Side-chain swaps in a minibinder against a glycosyl hydrolase family 30 beta sandwich domain-containing protein

Target sequence, from Streptomycetaceae: MARVAVPVTQSSRAGTTLPAATTGDATNNHSVANDGRVILMVKNTNASSTARSITFLLTATVDGLSVTSRVESIPAGETQLFGPFDPNTYGTTMSVDVAHAELVINAIRV

Starting binder, 86 residues: SNNSPFSPREFVAFMMRVRRLLPRGPDEASDEEVVAAFKRELERSDSPAARFFRENIGPDSRPEEEVAANLRRLLRRAEERLREMQ

The predicted pose of the binder on its target:
């Protein structure tokens, strides 16, 4: 089963209409094309007080060992901006794990 | 590996400084002590390894026991690598 790609939207000086956010898929998770100039805009749409977690997976190793990246917790109703992400650390196709479909994601290349 | 963000020597140097903060050793130290030693070295150092760990490993973002277990694995690997270097 493949990760769901989050489309990357290129910003522009003339303005670029932001597309509909990608709904988090906690079963398949996500991938994002990453050239080192991409930020993620992630909103937790929970209507109450439940924080939801997102993880940006590392492709870098430490002396051959896989390293578990930090988990980011987004409070209910918040939109947070993440990145940019070093492709040598996160890969040119970055894997993104979401804890819940209430996380919605836009990827923006700056 | 080709995908390593710092040299084996930098890895060993960082982890051995963490190890020195645990006089009874990583297996005898509590989870809290292991994590605190890691955080202390993160505050002290500006090496490539320290920068990588600060940015990518959030010791407060996961349960303390999980962080400590991962750190103990890294410490054991660093000790093994150090012996290979000598």

The site comprises the target's L58–V71 loop, the strand residues E72 and S73, and the helical residues N88–Y90. In the starting binder, F6, F11, F53 and L74 gather around target V62, while R77 and R81 form salt bridges with target D63. Binder N56, S61 and R62 hydrogen-bond to the backbone at the loop's far end.

All structures and effects here come from computational prediction, not measurement. Each round is compared with the parent sequence, meaning the best design so far. Residues belong to the binder unless marked as the target's.

1. Judged against the parent sequence, N70M confers improved predicted binding. On helix 4, the asparagine only grazes target T68, whereas methionine rests against target V67 and T68. L74 also gains contact with target L65 and V67. A longer, nonpolar side chain probably covers this stretch of loop better. The swap is kept.

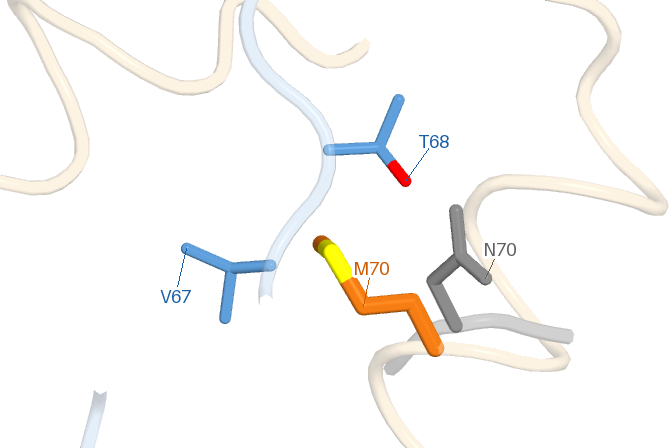
N70M beside target V67 and T68, with the old side chain in gray, the new one in orange and target residues in blue. Only one of the repeated predictions is pictured each time, with dashes for its possible hydrogen bonds; some don't hold up in repeat predictions, and the text doesn't count them.

2. Predicted binding by the F11Y variant trails that of the parent sequence. Either ring, projecting from helix 1, lies against target V62 and D63, but S4 loses a hydrogen bond to the target's D63 backbone. The added hydroxyl may be awkward to bury here. F11 stays.

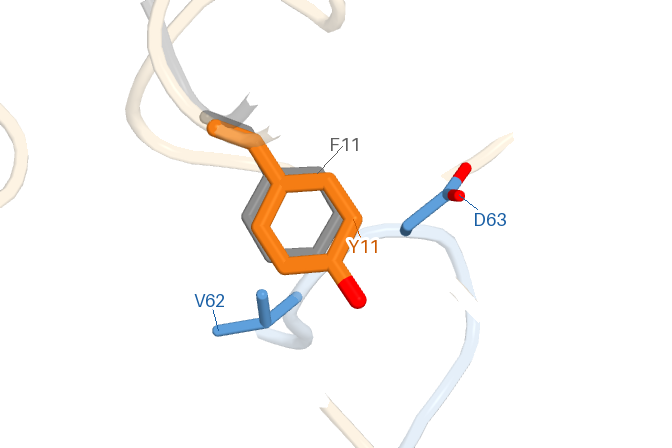
F11Y with target V62 and D63.

3. All told, the F52W/E64L variant is predicted to bind more strongly. On helix 3, F52 only skims the target, while the larger tryptophan meets target V62 and T89 and hydrogen-bonds to the latter. N56 loses its backbone bond to target R70. Position 64, on helix 4, makes no lasting contact in either form, so the contacts point toward the indole, although neither swap is tested alone. Both carry forward.

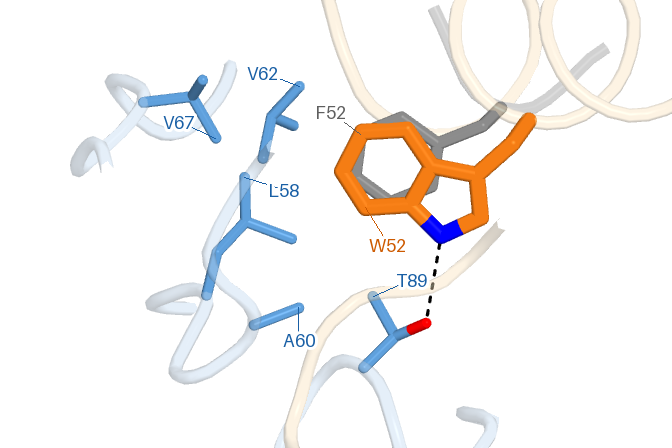
F52W with target L58, A60, V62, V67 and T89.

4. In a word, the prediction for N2S/R62V is worse. Loop residue R62 touches target T68 and hydrogen-bonds to the target's S69 backbone. Valine, with no side-chain donor, trades these for contact with target V71, a plausible source of the decline. Position 2, in the N-terminal loop, has no stable contact before or after. Neither swap is kept.

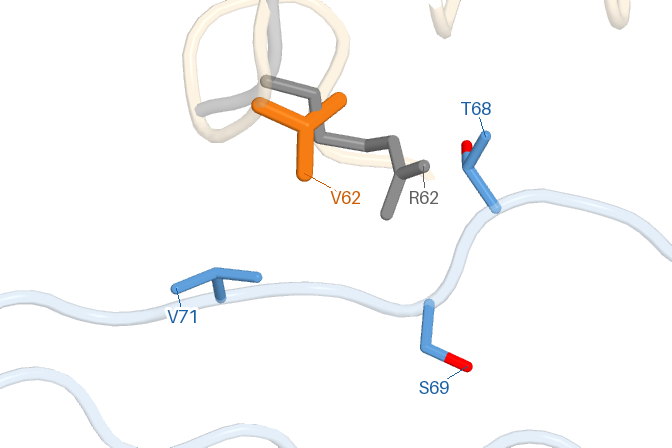
R62V with target T68, S69 and V71.

5. Bearing N2S/S61N, the binder is expected to bind more strongly. S2 merely brushes target T61, and loop residue N61 preserves serine's packing and hydrogen bond at target V71. The gains lie nearby: N56 and I57 form backbone bonds with target R70, and R62 bonds to the target's T68 backbone. Asparagine may settle this segment against the target, though its share cannot be separated from that of S2. Both join the parent sequence.

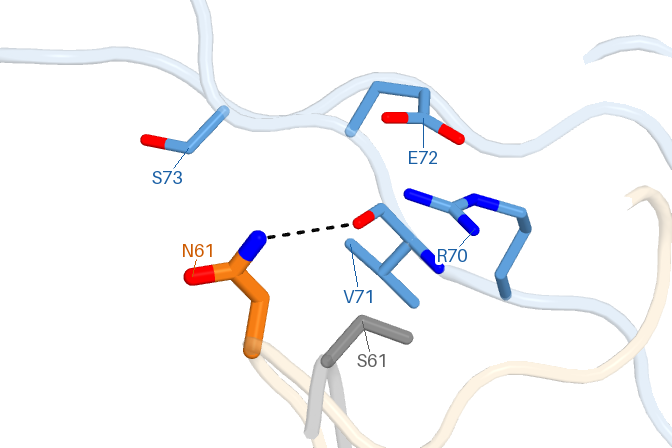
S61N with target R70, V71, E72 and S73.

6. Relative to the parent sequence, S1K/N61F confers greatly diminished predicted binding. Phenylalanine loses the hold on target V71, and the neighboring hydrogen bonds gained in round 5 disappear. At the N terminus, lysine gives up a faint contact with target T59. The loop may need a small polar residue at position 61, but either swap could contribute. Both are dropped.

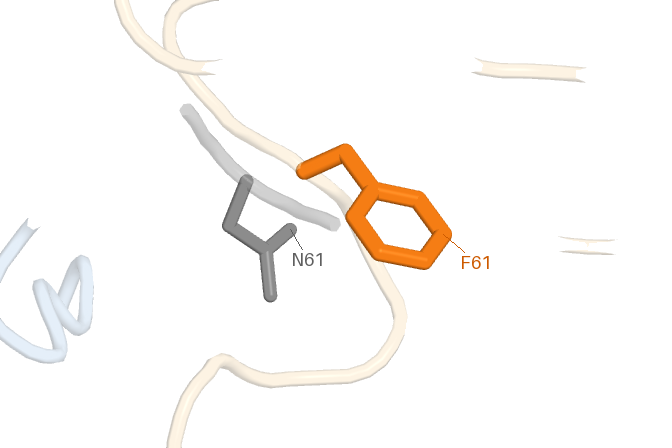
N61F, with the old binder laid onto the new pose.

7. Modelled binding by the R62T variant falls short of the parent sequence's. Threonine still touches target T68 but loses arginine's hydrogen bonds to target T68 and S69. The backbone bonds from N56 and I57 to target R70 also go. Threonine, although polar, is probably too short to replace arginine, which is retained.

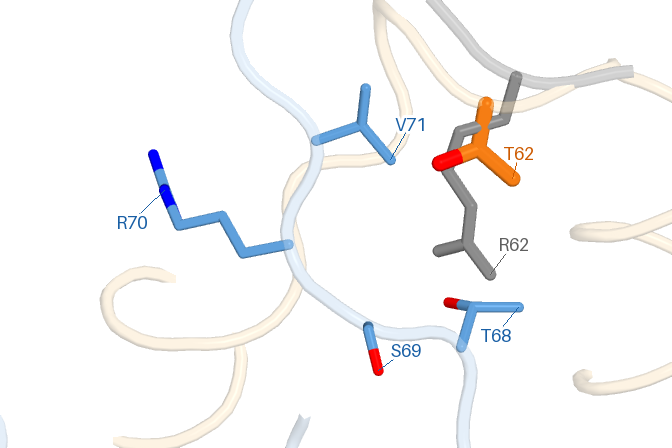
R62T with target T68, S69, R70 and V71.

8. Overall, the S1E variant is computed to bind more weakly. The terminal serine's glancing contact with target T59 vanishes, as does a hydrogen bond from R73 to the target's S66 backbone. These contacts do not clearly explain why so peripheral a position matters. S1 stays.

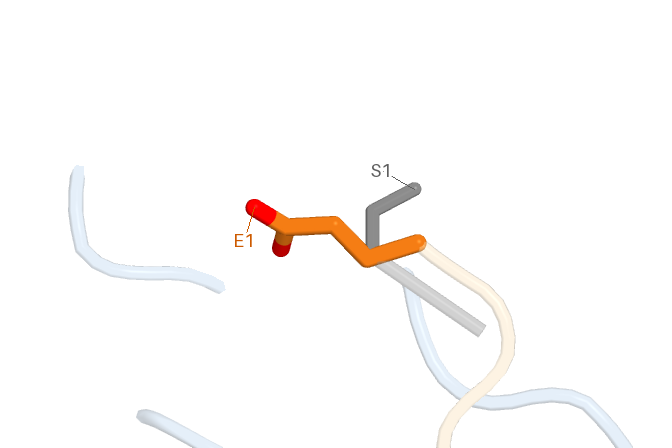
S1E in close-up, with no target residue near enough to draw.

9. Put briefly, the prediction for E55Y is much worse. On helix 3, glutamate lightly touches target R70 and Y90, and tyrosine just as lightly touches target R70, G83 and P84. R73 again loses its bond to target S66. Removing a negative charge near target R70 may cost some attraction, but such sparse contacts leave the size of the drop unexplained. The swap is discarded.

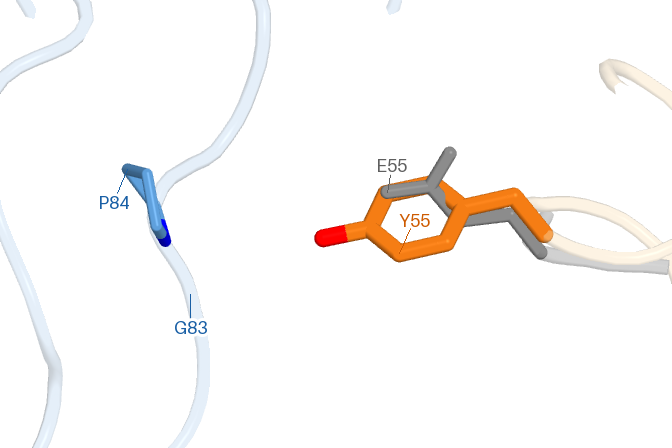
E55Y with target G83 and P84.

10. With R54H/R77P, the binder is predicted to bind far less strongly. It cannot be placed reliably, so its new contacts are unknown. In the parent sequence, the backbone of R54 on helix 3 bonds to target R70, while R77 on helix 4 bonds to the target's D63 backbone and lies against target L65. Proline lacks that reach and may disrupt the helix. Neither swap is kept.

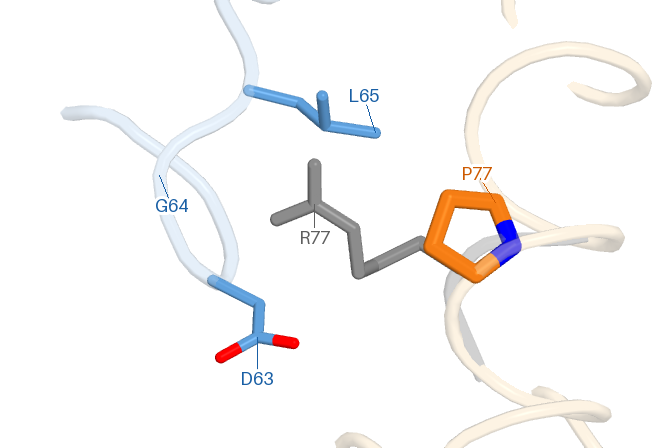
R77P laid onto the earlier design's pose, with target D63, G64 and L65.

11. Compared with the parent sequence, R62E/R73Y confers sharply reduced predicted binding. No dependable pose emerges. The two arginines, in the loop and on helix 4 respectively, hydrogen-bond to the target backbone in the parent: R62 at target T68 and S69, and R73 at target S66. Glutamate cannot donate such bonds, and tyrosine probably has unsuitable geometry. Both arginines remain.

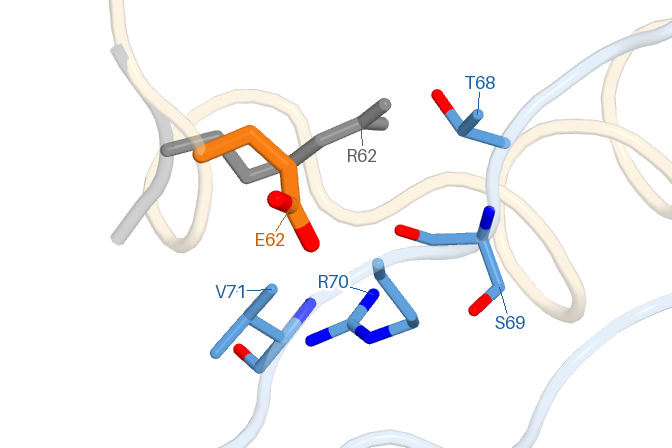
R62E laid onto the earlier design's pose, with target T68, S69, R70 and V71.

12. Computed binding by the F53Y/R81K variant lags behind that of the parent sequence. On helix 3, tyrosine largely loses phenylalanine's contact with target V62, while lysine on helix 4 keeps the salt bridge to target D63. Hydrogen bonds from I57 to target R70 and from R62 to target T68 are lost. As in round 2, a hydroxyl near target V62 may be unwelcome, though lysine could share the blame. Both swaps are dropped.

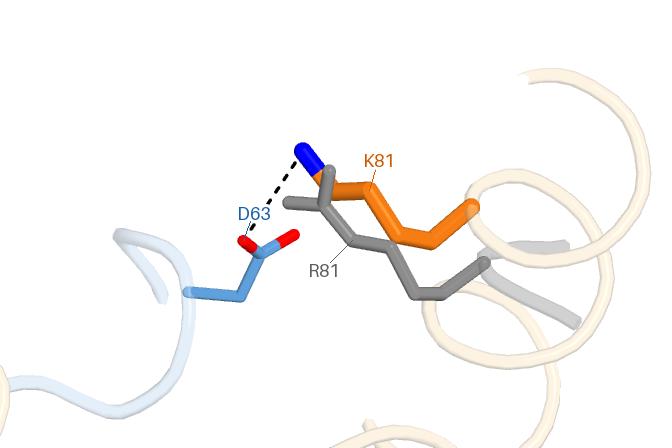
R81K with target D63.

13. All told, the F11K variant is expected to bind far more weakly. The parent's ring lies over target V62 and D63, whereas the variant has no trustworthy placement. Together with F11Y, this suggests that position 11 needs nonpolar bulk, even with an acidic target residue close by. F11 is retained.

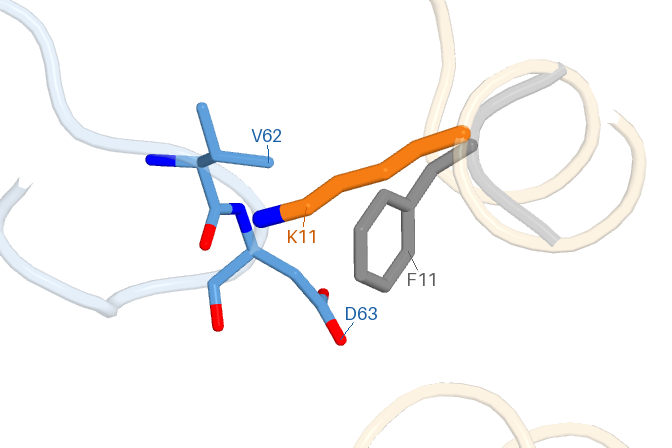
F11K laid onto the earlier design's pose, with target V62 and D63.

14. In short, the modelled outcome of N56H/I57E is much worse. Both helix 3 positions lose their backbone bonds to target R70. Histidine touches target T89 instead of bonding to target Y90. Glutamate gains a hydrogen bond to target T68 but puts a charge against the target's nonpolar V67, which is probably costly. F53 also loses contact with target V62. Neither swap carries forward.

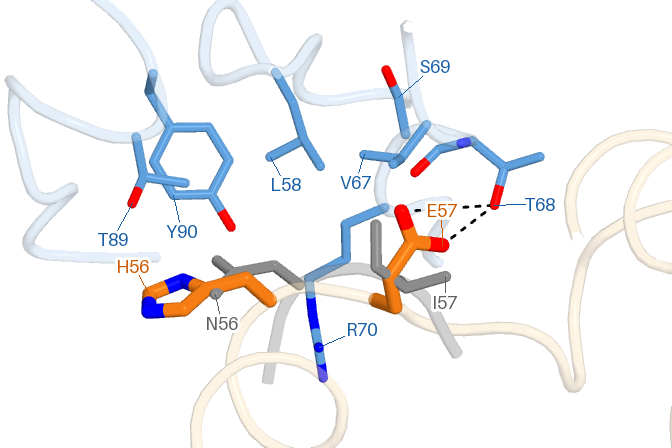
N56H/I57E with target L58, V67–R70, T89 and Y90.

15. Bearing F6R/R77V, the binder is predicted to bind much less strongly. Its position on the target is too uncertain to assign contacts. F6R replaces a loop ring that rests on target V62 with a charged group, and R77V removes the long, positive side chain beside target D63 and L65. Either could account for the decline, and both are discarded.

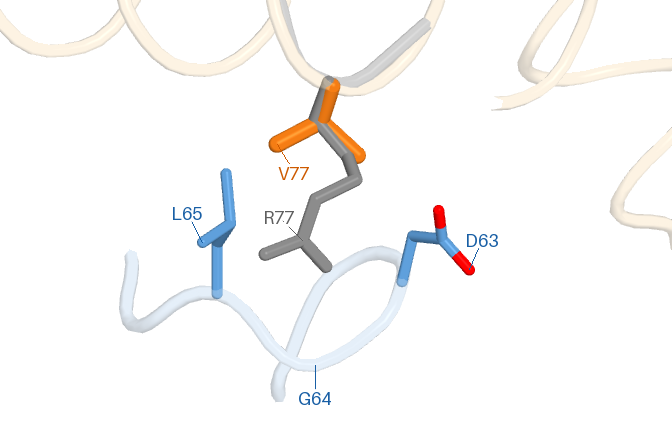
R77V laid onto the earlier design's pose, with target D63, G64 and L65.

16. Judged against the parent sequence, S4L/N56D confers greatly diminished predicted binding. In the N-terminal loop, S4 only skirts the target. Leucine reaches target V62, but F6 loses its own contact there, suggesting competition. Aspartate keeps the hydrogen bond to target Y90 and adds contact with target T89, yet I57 and R73 lose their bonds to the target backbone. The two effects cannot be separated, and the parent sequence stands.

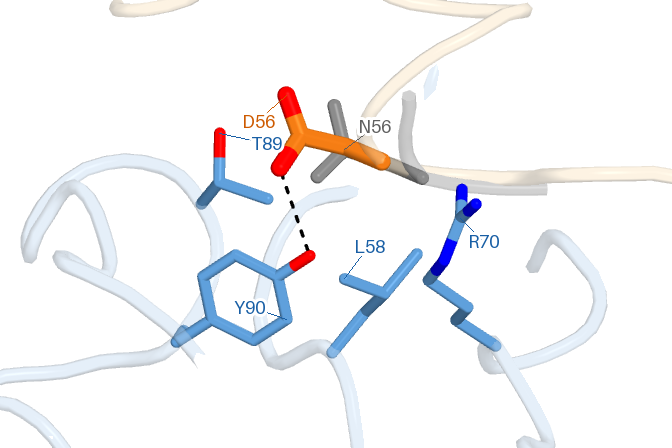
N56D with target L58, R70, T89 and Y90.

The best design overall carries N2S/F52W/S61N/E64L/N70M. It is predicted to bind far better than the starting binder, and its interface is modelled with confidence.

Final sequence: SSNSPFSPREFVAFMMRVRRLLPRGPDEASDEEVVAAFKRELERSDSPAARWFRENIGPDNRPLEEVAAMLRRLLRRAEERLREMQ

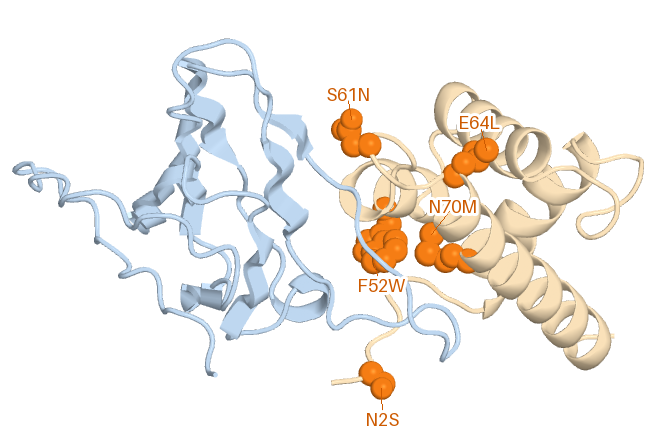
The final complex, with the target in pale blue, the binder in pale orange and side chains that differ from the start as orange spheres.

The predictions favor a binder that covers the target loop's nonpolar side chains and hydrogen-bonds to its backbone. Around target V62, they favor phenylalanines at 6, 11 and 53, leucine at 74, and a tryptophan at 52 that also bonds to target T89. Nonpolar I57 and M70 cover target V67, with methionine the only gain shown in isolation.

The favored polar contacts come from long, basic side chains at 77 and 81 beside target D63, arginines at 62 and 73 reaching the target backbone, and compact asparagines at 56 and 61 bonding to target Y90 and V71. The backbone at 54, 56 and 57 engages target R70.

The predictions disfavor hydroxyls or charges in place of the phenylalanines, shorter residues at 62, tyrosine in place of E55, and charged residues at position 1. On the weaker evidence of paired swaps, they also disfavor a bulky ring at 61, acids at 56 or 57, and proline or valine at 77.